# Fitting a minibinder to an HPt domain

The surface our binder covers is mostly helical, with small hydrophobic patches set among arginines and glutamates. It belongs to an HPt domain-containing protein from Alphaproteobacteria, and the binder has 93 residues. Every structure and binding effect here is inferred by computation, not observed.

The target sequence: MSVVRRFYPEVSLRDLIGEPGGIKIGAALEQASANIEMMRDDGMAAIDAKIAKLQSLTANDNLDDLASCYPISDEIFAEAGAFGLTEVSRVAHSLCSLLSAESLLLVPRQAVRVHLEAMVALRSAAISNSPALRTAVLAELTRLSARFAT

The starting binder: SDELKELKKAFAEKAEKLEEAESEEEAEEIIEEIEEILDEIEDYLAEEENINVEKIKEGLSKLIKAAKEEVDLGDKEAVSLLSKLLVAIVKAL

In silico complex, binder last:
């Protein structure tokens, strides 16, 4: 009976060892850290661009532009969550719920504005570096959203 | 009520001036004026009978207090973001 081995040790060991010497391992770790930081920077820039797009789409009373905000906010919800931006993700999810109204004519534009200004504030290091401020912003948004749901 | 609408307008106008503040001391004075207007708004909101509105006002007061304690009021970008957030919230009341 042949057990299918999940390993090819010699090949795997060569891959793990690479070239002799810890200097190559150290350089690889520094390269990986730089690559992760660039991916985070790109992710943050993408989120900020989407927030700016939402601001542009809501600067007027066009209902088609407002309808276009839902998929963008849904992307922010997912992407912010992936990067651990919990408060931004929750605000984006709340905006998705607001934009899911049966008719976009019934969506309170002031509620949309509060969501966008909250996202911008929560993305600014000057405000978001304070856990107390992040908590206060999210709590106030939650209370306002409850008012608009009724 | 027309009085509440005027108080909301006064709040929004003062919060907009926060964006134009030239110093930390000026920003603090404007925030204190905003707090005074919010206290006046409280009298009228209590007659609205909507419990969520009173909770929103209470949360707004806590947000302003946290901002006074945590935001560098000499940082013009931070003050501008705070101003826009406060204006949006009060207009949604």
């Amino acid at each position: 009976m042949s057990v299918v081995r999940r390993f090819y040790p010699e090949v795997s060991l060569r891959d793990l060892i690479g070239e002799p010497g810890g200097i190559k391992i150290g350089a690889a770790l520094e390269q990986a850290s730089a690559n992760i930081e660039m991916m985070r920077d790109d992710g943050m820039a993408a989120i900020d661009a989407k927030i700016a797009k939402l601001q542009s789409l809501t600067a007027n009373d066009n209902l088609d532009d407002l309808a276009s905000c839902y998929p963008i906010s849904d992307e922010i919800f997912a992407e912010a969550g992936a990067f651990g931006l919990t408060e931004v993700s929750r605000v984006a999810h709340s905006l998705c719920s607001l934009l899911s109204a049966e008719s976009l004519l019934l969506v309170p534009r002031q509620a949309v504005r509060v969501h966008l200004e909250a996202m911008v504030a929560l993305r600014s290091a000057a405000i978001s570096n304070s856990p107390a401020l992040r908590t206060a912003v999210l709590a106030e948004l939650t209370r306002l959203s409850a008012r608009f749901a009724t | 009520s027309d009085e509440l609408k005027e108080l909301k307008k006064a709040f929004a106008e003062k919060a907009e001036k926060l964006e134009e503040a030239e110093s930390e001391e000026e920003a603090e004075e404007i925030i204190e004026e905003i707090e005074e207007i919010l206290d006046e708004i409280e009298d009228y909101l209590a007659e609205e009978e909507n419990i969520n509105v009173e909770k929103i006002k209470e949360g707004l007061s806590k947000l302003i207090k946290a901002a006074k304690e945590e935001v560098d009021l000499g940082d013009k970008e931070a003050v501008s973001l705070l101003s826009k957030l406060l204006v949006a919230i009060v207009k949604a009341l």

Each candidate makes substitutions in the incumbent, the best binder so far, and is compared with it.

## 1. Positions 60, 78 and 88

We begin with L to M at position 60, A to L at position 78 and A to K at position 88. The binder's L60 makes a backbone hydrogen bond to target E140, A78 grazes A126 and I127, and A88 rests on R113, V114 and E117. The predicted hold is much looser, with no reliable pose. Lysine may crowd position 88, but the three effects are inseparable.

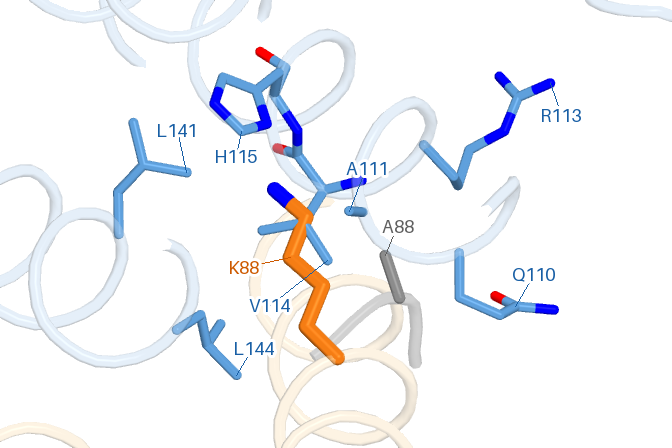
A to K at position 88, overlaid on the incumbent's pose near target R113 and V114, with the old side chain gray, the new one orange and target residues blue. Only one of the repeated predictions is pictured each time, with dashes for its possible hydrogen bonds; the description keeps to bonds found in a majority of the models.

## 2. Position 52

Next comes N to S at position 52, a loop residue with no lasting target contact. The predicted effect on binding is essentially nil. Serine just brushes target R147, probably too lightly to matter, so we keep the incumbent.

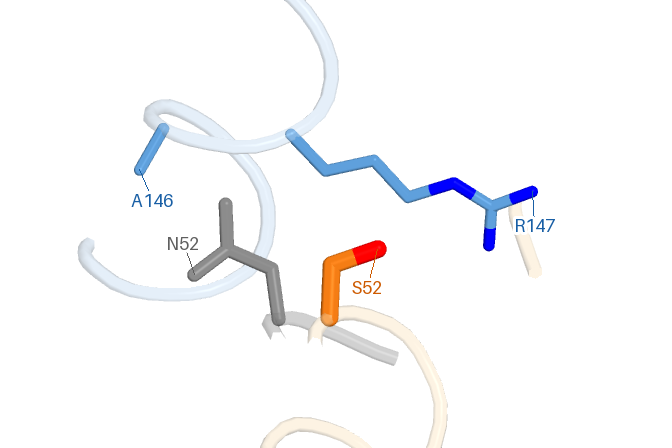
N to S at position 52, beside target A146 and R147.

## 3. Positions 55, 56 and 89

Here we have K to Q at position 55, I to V at position 56 and I to A at position 89. Binder K55 skims target R143, I56 lies against R143, L144 and R147, and I89 meets E140 and L144. This candidate is predicted to bind far worse, and its placement is uncertain. Shrinking both isoleucines may leave L144 poorly covered.

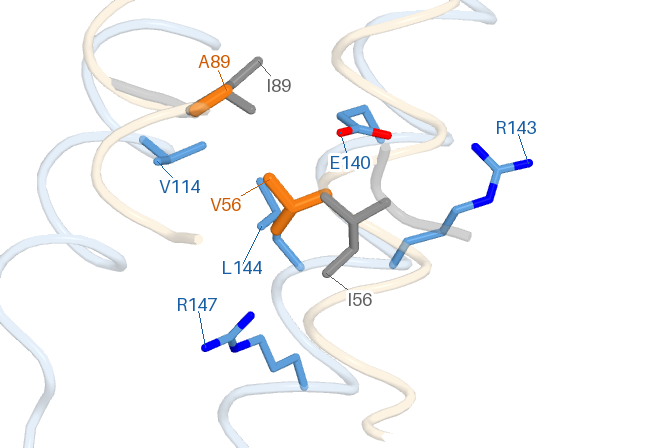
I to V at position 56 and I to A at position 89, overlaid on the incumbent's pose near target L144.

## 4. Positions 56, 63 and 78

Now take I to L at position 56, L to I at position 63 and A to M at position 78. The old residues contact target R143, L144 and R147; A136 and V137; and, faintly, A126 and I127, respectively. In the model, this hurts binding badly, leaving no dependable pose. All three remain hydrophobic, suggesting a shape problem, though we cannot say where.

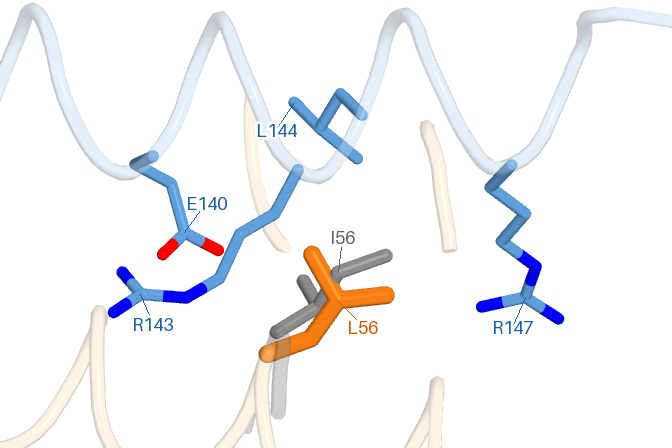
I to L at position 56, near target R143, L144 and R147.

## 5. Position 63

We try L to Y at position 63, where the binder's fourth helix presses on target A136 and V137. The predicted grip is looser, and the pose unclear. A large ring with a hydroxyl may fit this small nonpolar patch poorly.

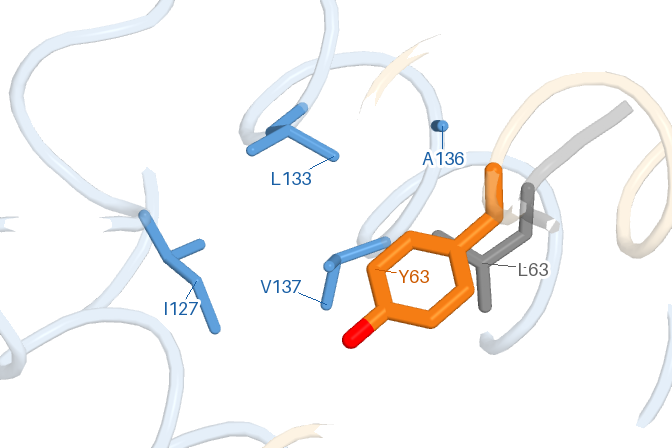
L to Y at position 63, near target A136 and V137.

## 6. Position 81

On the binder's fifth helix, we change L to F at position 81, which leans on target I127. The computed effect on binding is strongly unfavorable. No trustworthy pose emerges; perhaps the rigid ring needs more room than leucine does.

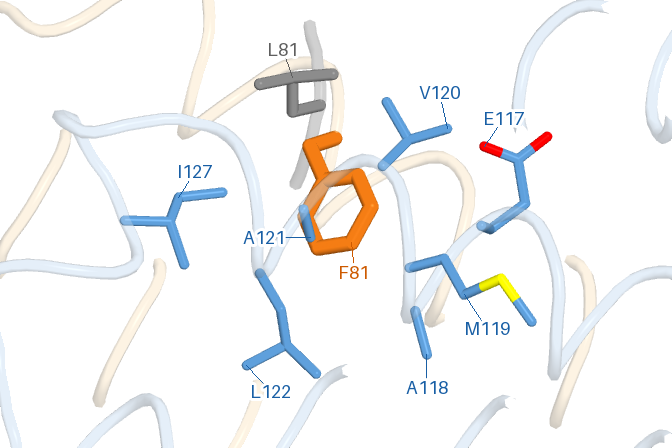
L to F at position 81, overlaid on the incumbent's pose near target A121 and I127.

## 7. Position 89

Consider I to Q at position 89, where isoleucine sits against target E140 and L144. Carrying glutamine, the binder is predicted to bind far worse and finds no settled placement. A polar amide is probably a poor partner for L144.

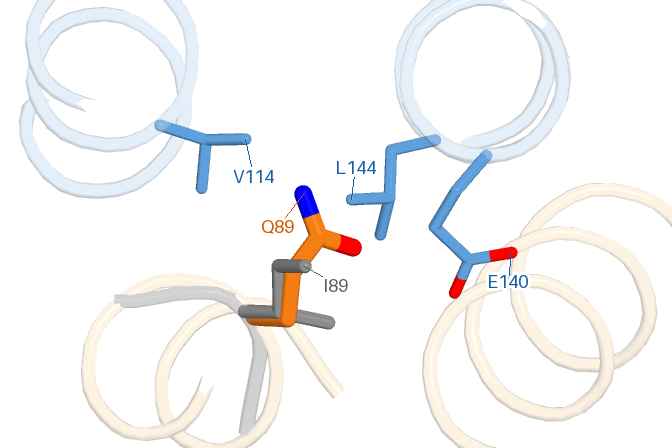
I to Q at position 89, overlaid on the incumbent's pose near target E140 and L144.

## 8. Positions 66, 70 and 75

This candidate combines A to L at position 66, E to Q at position 70 and D to W at position 75. Binder A66 contacts target L133, E70 hydrogen-bonds to S130 while resting on it, A132 and L133, and D75 grazes A126. Together they greatly harm modelled binding, and the pose is unresolved. Added bulk or lost negative charge could be responsible.

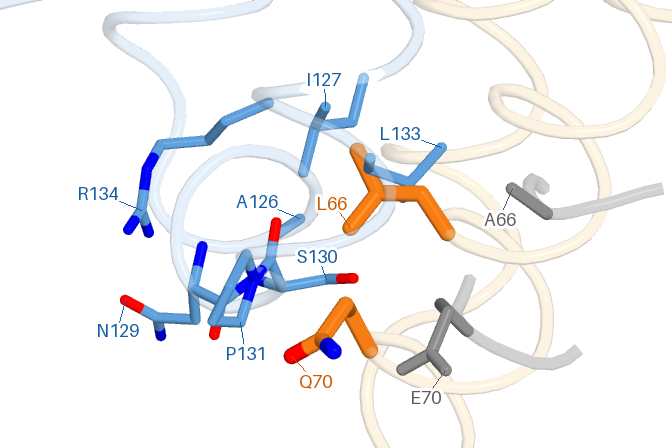
E to Q at position 70 and A to L at position 66, overlaid on the incumbent's pose near target S130 and L133.

## 9. Position 82

The substitution is L to A at position 82, which only brushes target I127. The predicted hold is much looser, without a credible pose. So light a contact does not explain that; leucine may instead support the binder's own fold.

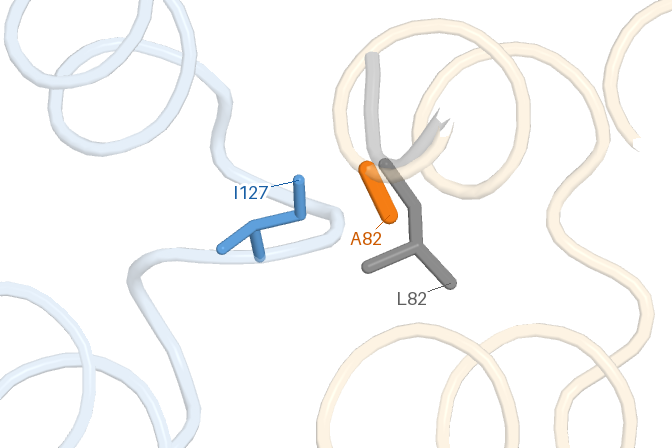
L to A at position 82, overlaid on the incumbent's pose near target I127.

## 10. Position 91

Near the binder's C terminus, we make K to D at position 91, where lysine skims target Q110. The predicted effect on binding is strongly favorable. D91 forms a salt bridge with target R113, plausibly replacing repulsion with attraction. Elsewhere, binder L85 gains contact with V137, while V53 and L81 stop packing against R147 and I127, respectively. This becomes our incumbent.

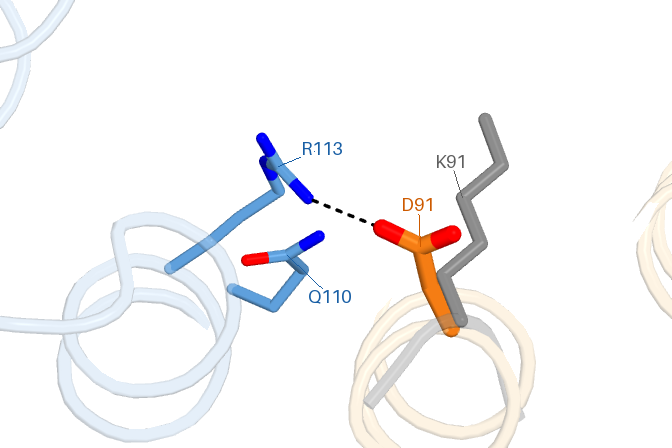
K to D at position 91, beside target Q110 and R113.

## 11. Positions 60, 66 and 89

With D91 in place, we try L to R at position 60, A to L at position 66 and I to Y at position 89. The old residues rest on target E140, on L133, and on E140 and L144, respectively. Predicted binding is far worse than the incumbent's, with no clear pose. Three larger side chains may overfill the interface.

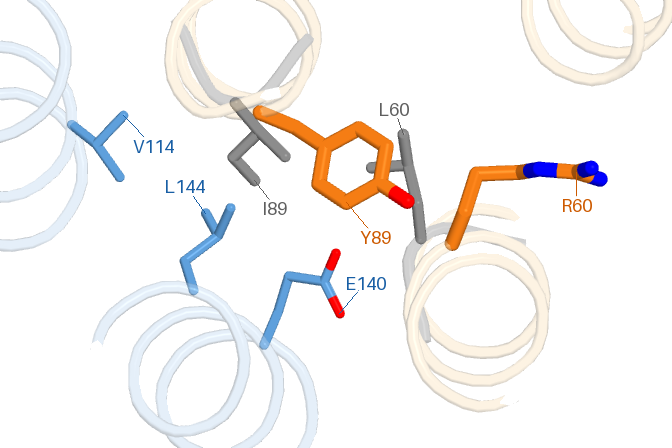
I to Y at position 89 and L to R at position 60, overlaid on the incumbent's pose near target E140 and L144.

## 12. Positions 59, 88 and 91

Next are G to S at position 59, A to P at position 88 and D to S at position 91. Binder G59 grazes target E140 and R143, A88 meets R113, V114 and E117, and D91 pairs with R113. The combination severely hurts computed binding and leaves the placement uncertain. Proline may disrupt the helix, and serine at 91 cannot form a salt bridge.

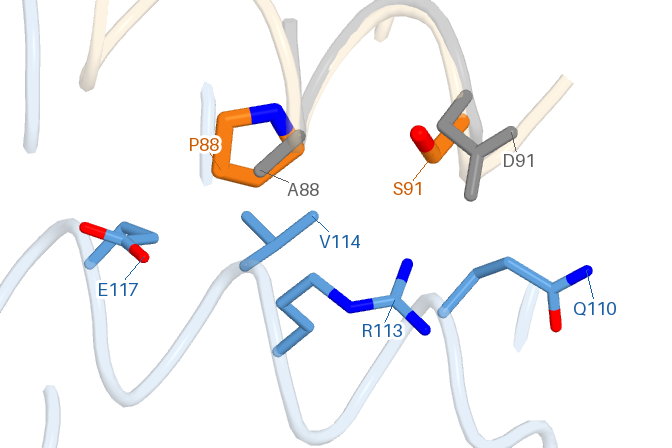
A to P at position 88 and D to S at position 91, overlaid on the incumbent's pose near target R113.

## 13. Position 89

We turn to I to T at position 89, the binder residue lying against target E140 and L144. The predicted grip is much looser. Threonine keeps the E140 contact but loses L144. It is branched like isoleucine, yet smaller and more polar; with the glutamine result, this suggests that nonpolar coverage of L144 matters.

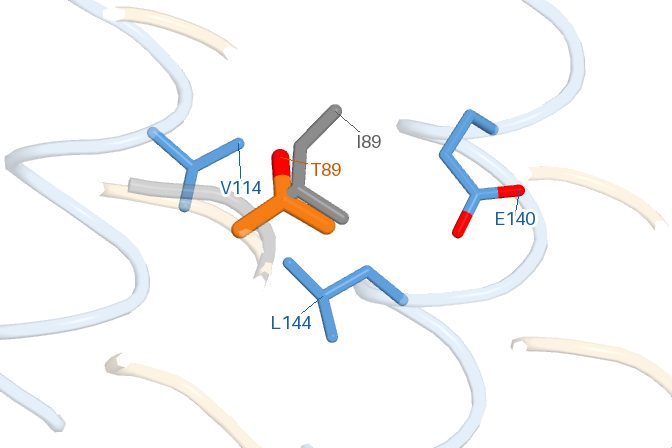
I to T at position 89, near target V114, E140 and L144.

## 14. Positions 56, 70 and 75

Now come I to N at position 56, E to Q at position 70 and D to F at position 75. Binder I56 lies on target R143, L144 and R147, E70 on S130 and L133, and D75 skims A126. The modelled effect on binding is very unfavorable. N56 only grazes those three residues and E140, Q70 brushes A126 and L133, and F75 makes no lasting contact. Thinner packing at two sites is a likely cause.

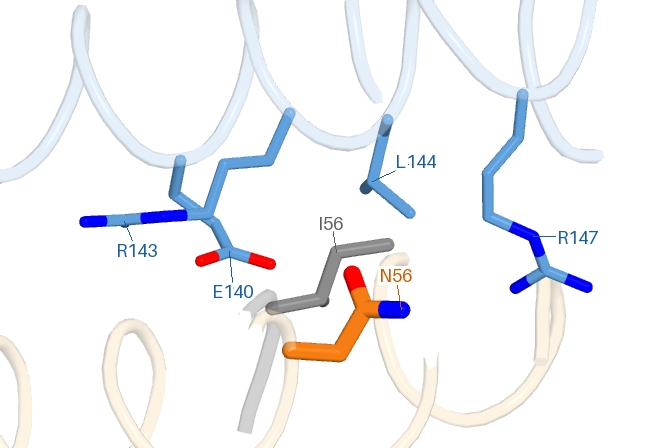
I to N at position 56, near target R143, L144 and R147.

## 15. Positions 49, 56 and 93

Here we make E to T at position 49, I to Y at position 56 and L to H at position 93. Binder E49 has no stable target contact, I56 covers R143, L144 and R147, and L93 brushes the last two. The candidate is expected to bind far worse. H93 settles against L144 and R147, hydrogen-bonding to the arginine, but Y56 merely skims E140, R143 and R147, and T49 stays uninvolved. The loss at 56 may outweigh the gain at 93.

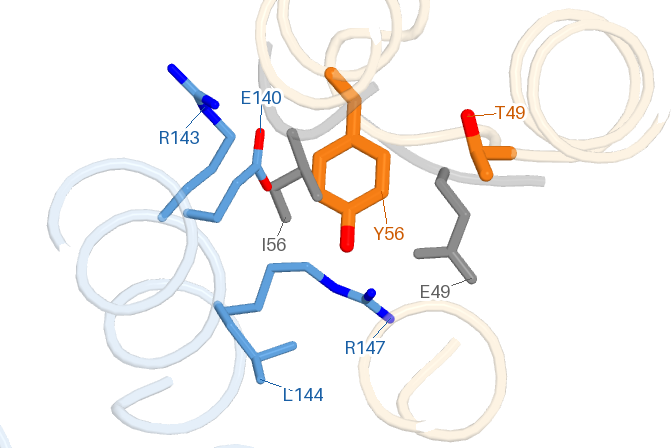
I to Y at position 56 and E to T at position 49, with target R143, L144 and R147.

## 16. Position 88

Take A to F at position 88, where alanine nestles against target R113, V114 and E117. This sharply hurts predicted binding, and no reliable pose remains. The helix probably approaches too closely for a ring, which would also fit the lysine result.

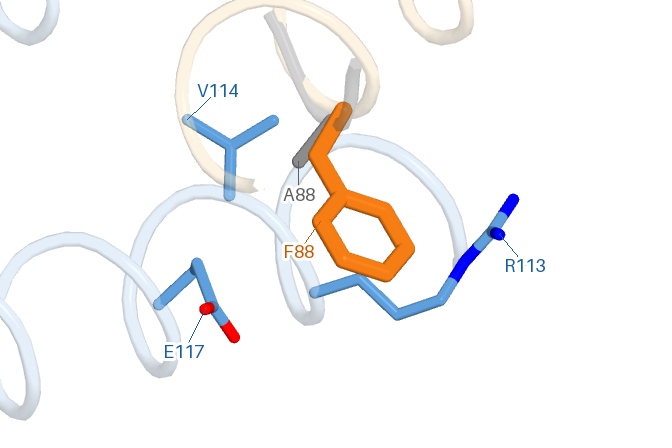
A to F at position 88, facing target R113, V114 and E117.

## 17. Positions 56, 85 and 88

We combine I to A at position 56, L to A at position 85 and A to Q at position 88. The old residues meet target R143, L144 and R147; E117, A118 and V137; and R113, V114 and E117, respectively. The computed hold is far looser, with the pose in doubt. Two hydrophobic contacts shrink while a tight spot gains bulk, and any of these could contribute.

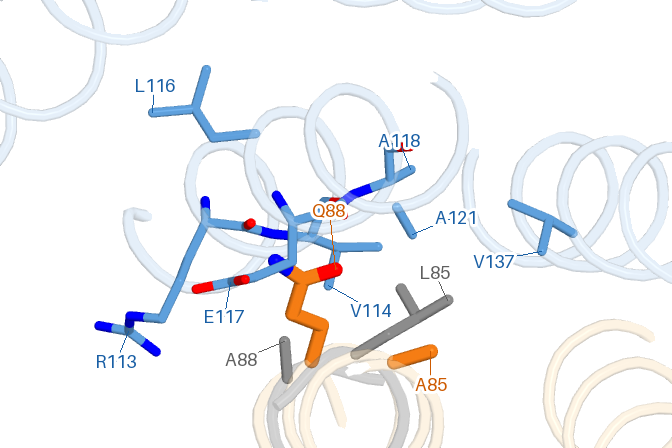
A to Q at position 88 and L to A at position 85, overlaid on the incumbent's pose near target V114, E117 and A118.

## 18. Positions 60, 63 and 66

This candidate has L to K at position 60, L to I at position 63 and A to V at position 66. The old residues rest on target E140, A136 and L133, respectively. The predicted effect on binding is strongly favorable, and we adopt all three.

Binder I63 now spans target A136, V137 and E140, and V66 covers A132, L133 and A136, while K60 only grazes R143. Binder E42 gains a salt bridge to R143, G59 a backbone hydrogen bond to it, and S61 a hydrogen bond to E140; L85 loses V137. The branched side chains may fit this patch more snugly and reseat the neighboring loop. No single substitution gets the credit, and I63 also appeared in candidate 4, which fared badly.

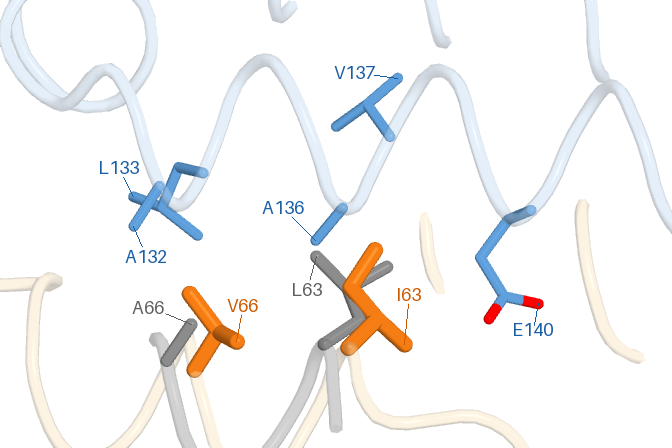
L to I at position 63 and A to V at position 66, against target L133, A136 and V137.

## What this target wants

Candidate 18 is the overall best, carrying K60, I63, V66 and D91. It is predicted to bind far better than the starting design, and its interface is modelled with confidence.

Its sequence: SDELKELKKAFAEKAEKLEEAESEEEAEEIIEEIEEILDEIEDYLAEEENINVEKIKEGKSKIIKVAKEEVDLGDKEAVSLLSKLLVAIVDAL

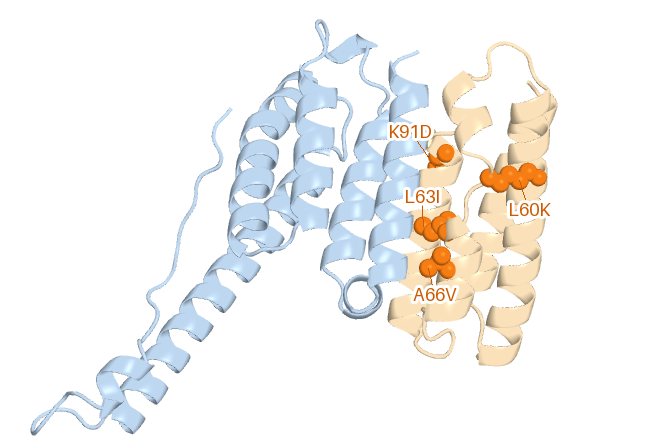
The final complex, with the target pale blue, the binder pale orange and side chains that differ from the start as orange spheres.

The predictions favor compact hydrophobic side chains: binder I63 and V66 over the target patch from A132 to V137, L85 against E117 and A118, and I89 against V114, E140 and L144. They favor a small residue at 88, facing V114 and E117. Binder A92 also fits against Q110, L144 and F148, though it was never varied.

Around that packing, they favor complementary polar groups. The clearest case is binder D91 opposite target R113. The final model also pairs binder E42 with R143, S61 with E140 and E70 with S130.

They disfavor aromatic rings at binder positions 63, 81 and 88, glutamine or threonine at 89, and trimming L82 to alanine. Keeping I56 also looks prudent: every candidate replacing it is predicted to bind far worse, although each has other substitutions too, and I56 is not among the final model's main contacts.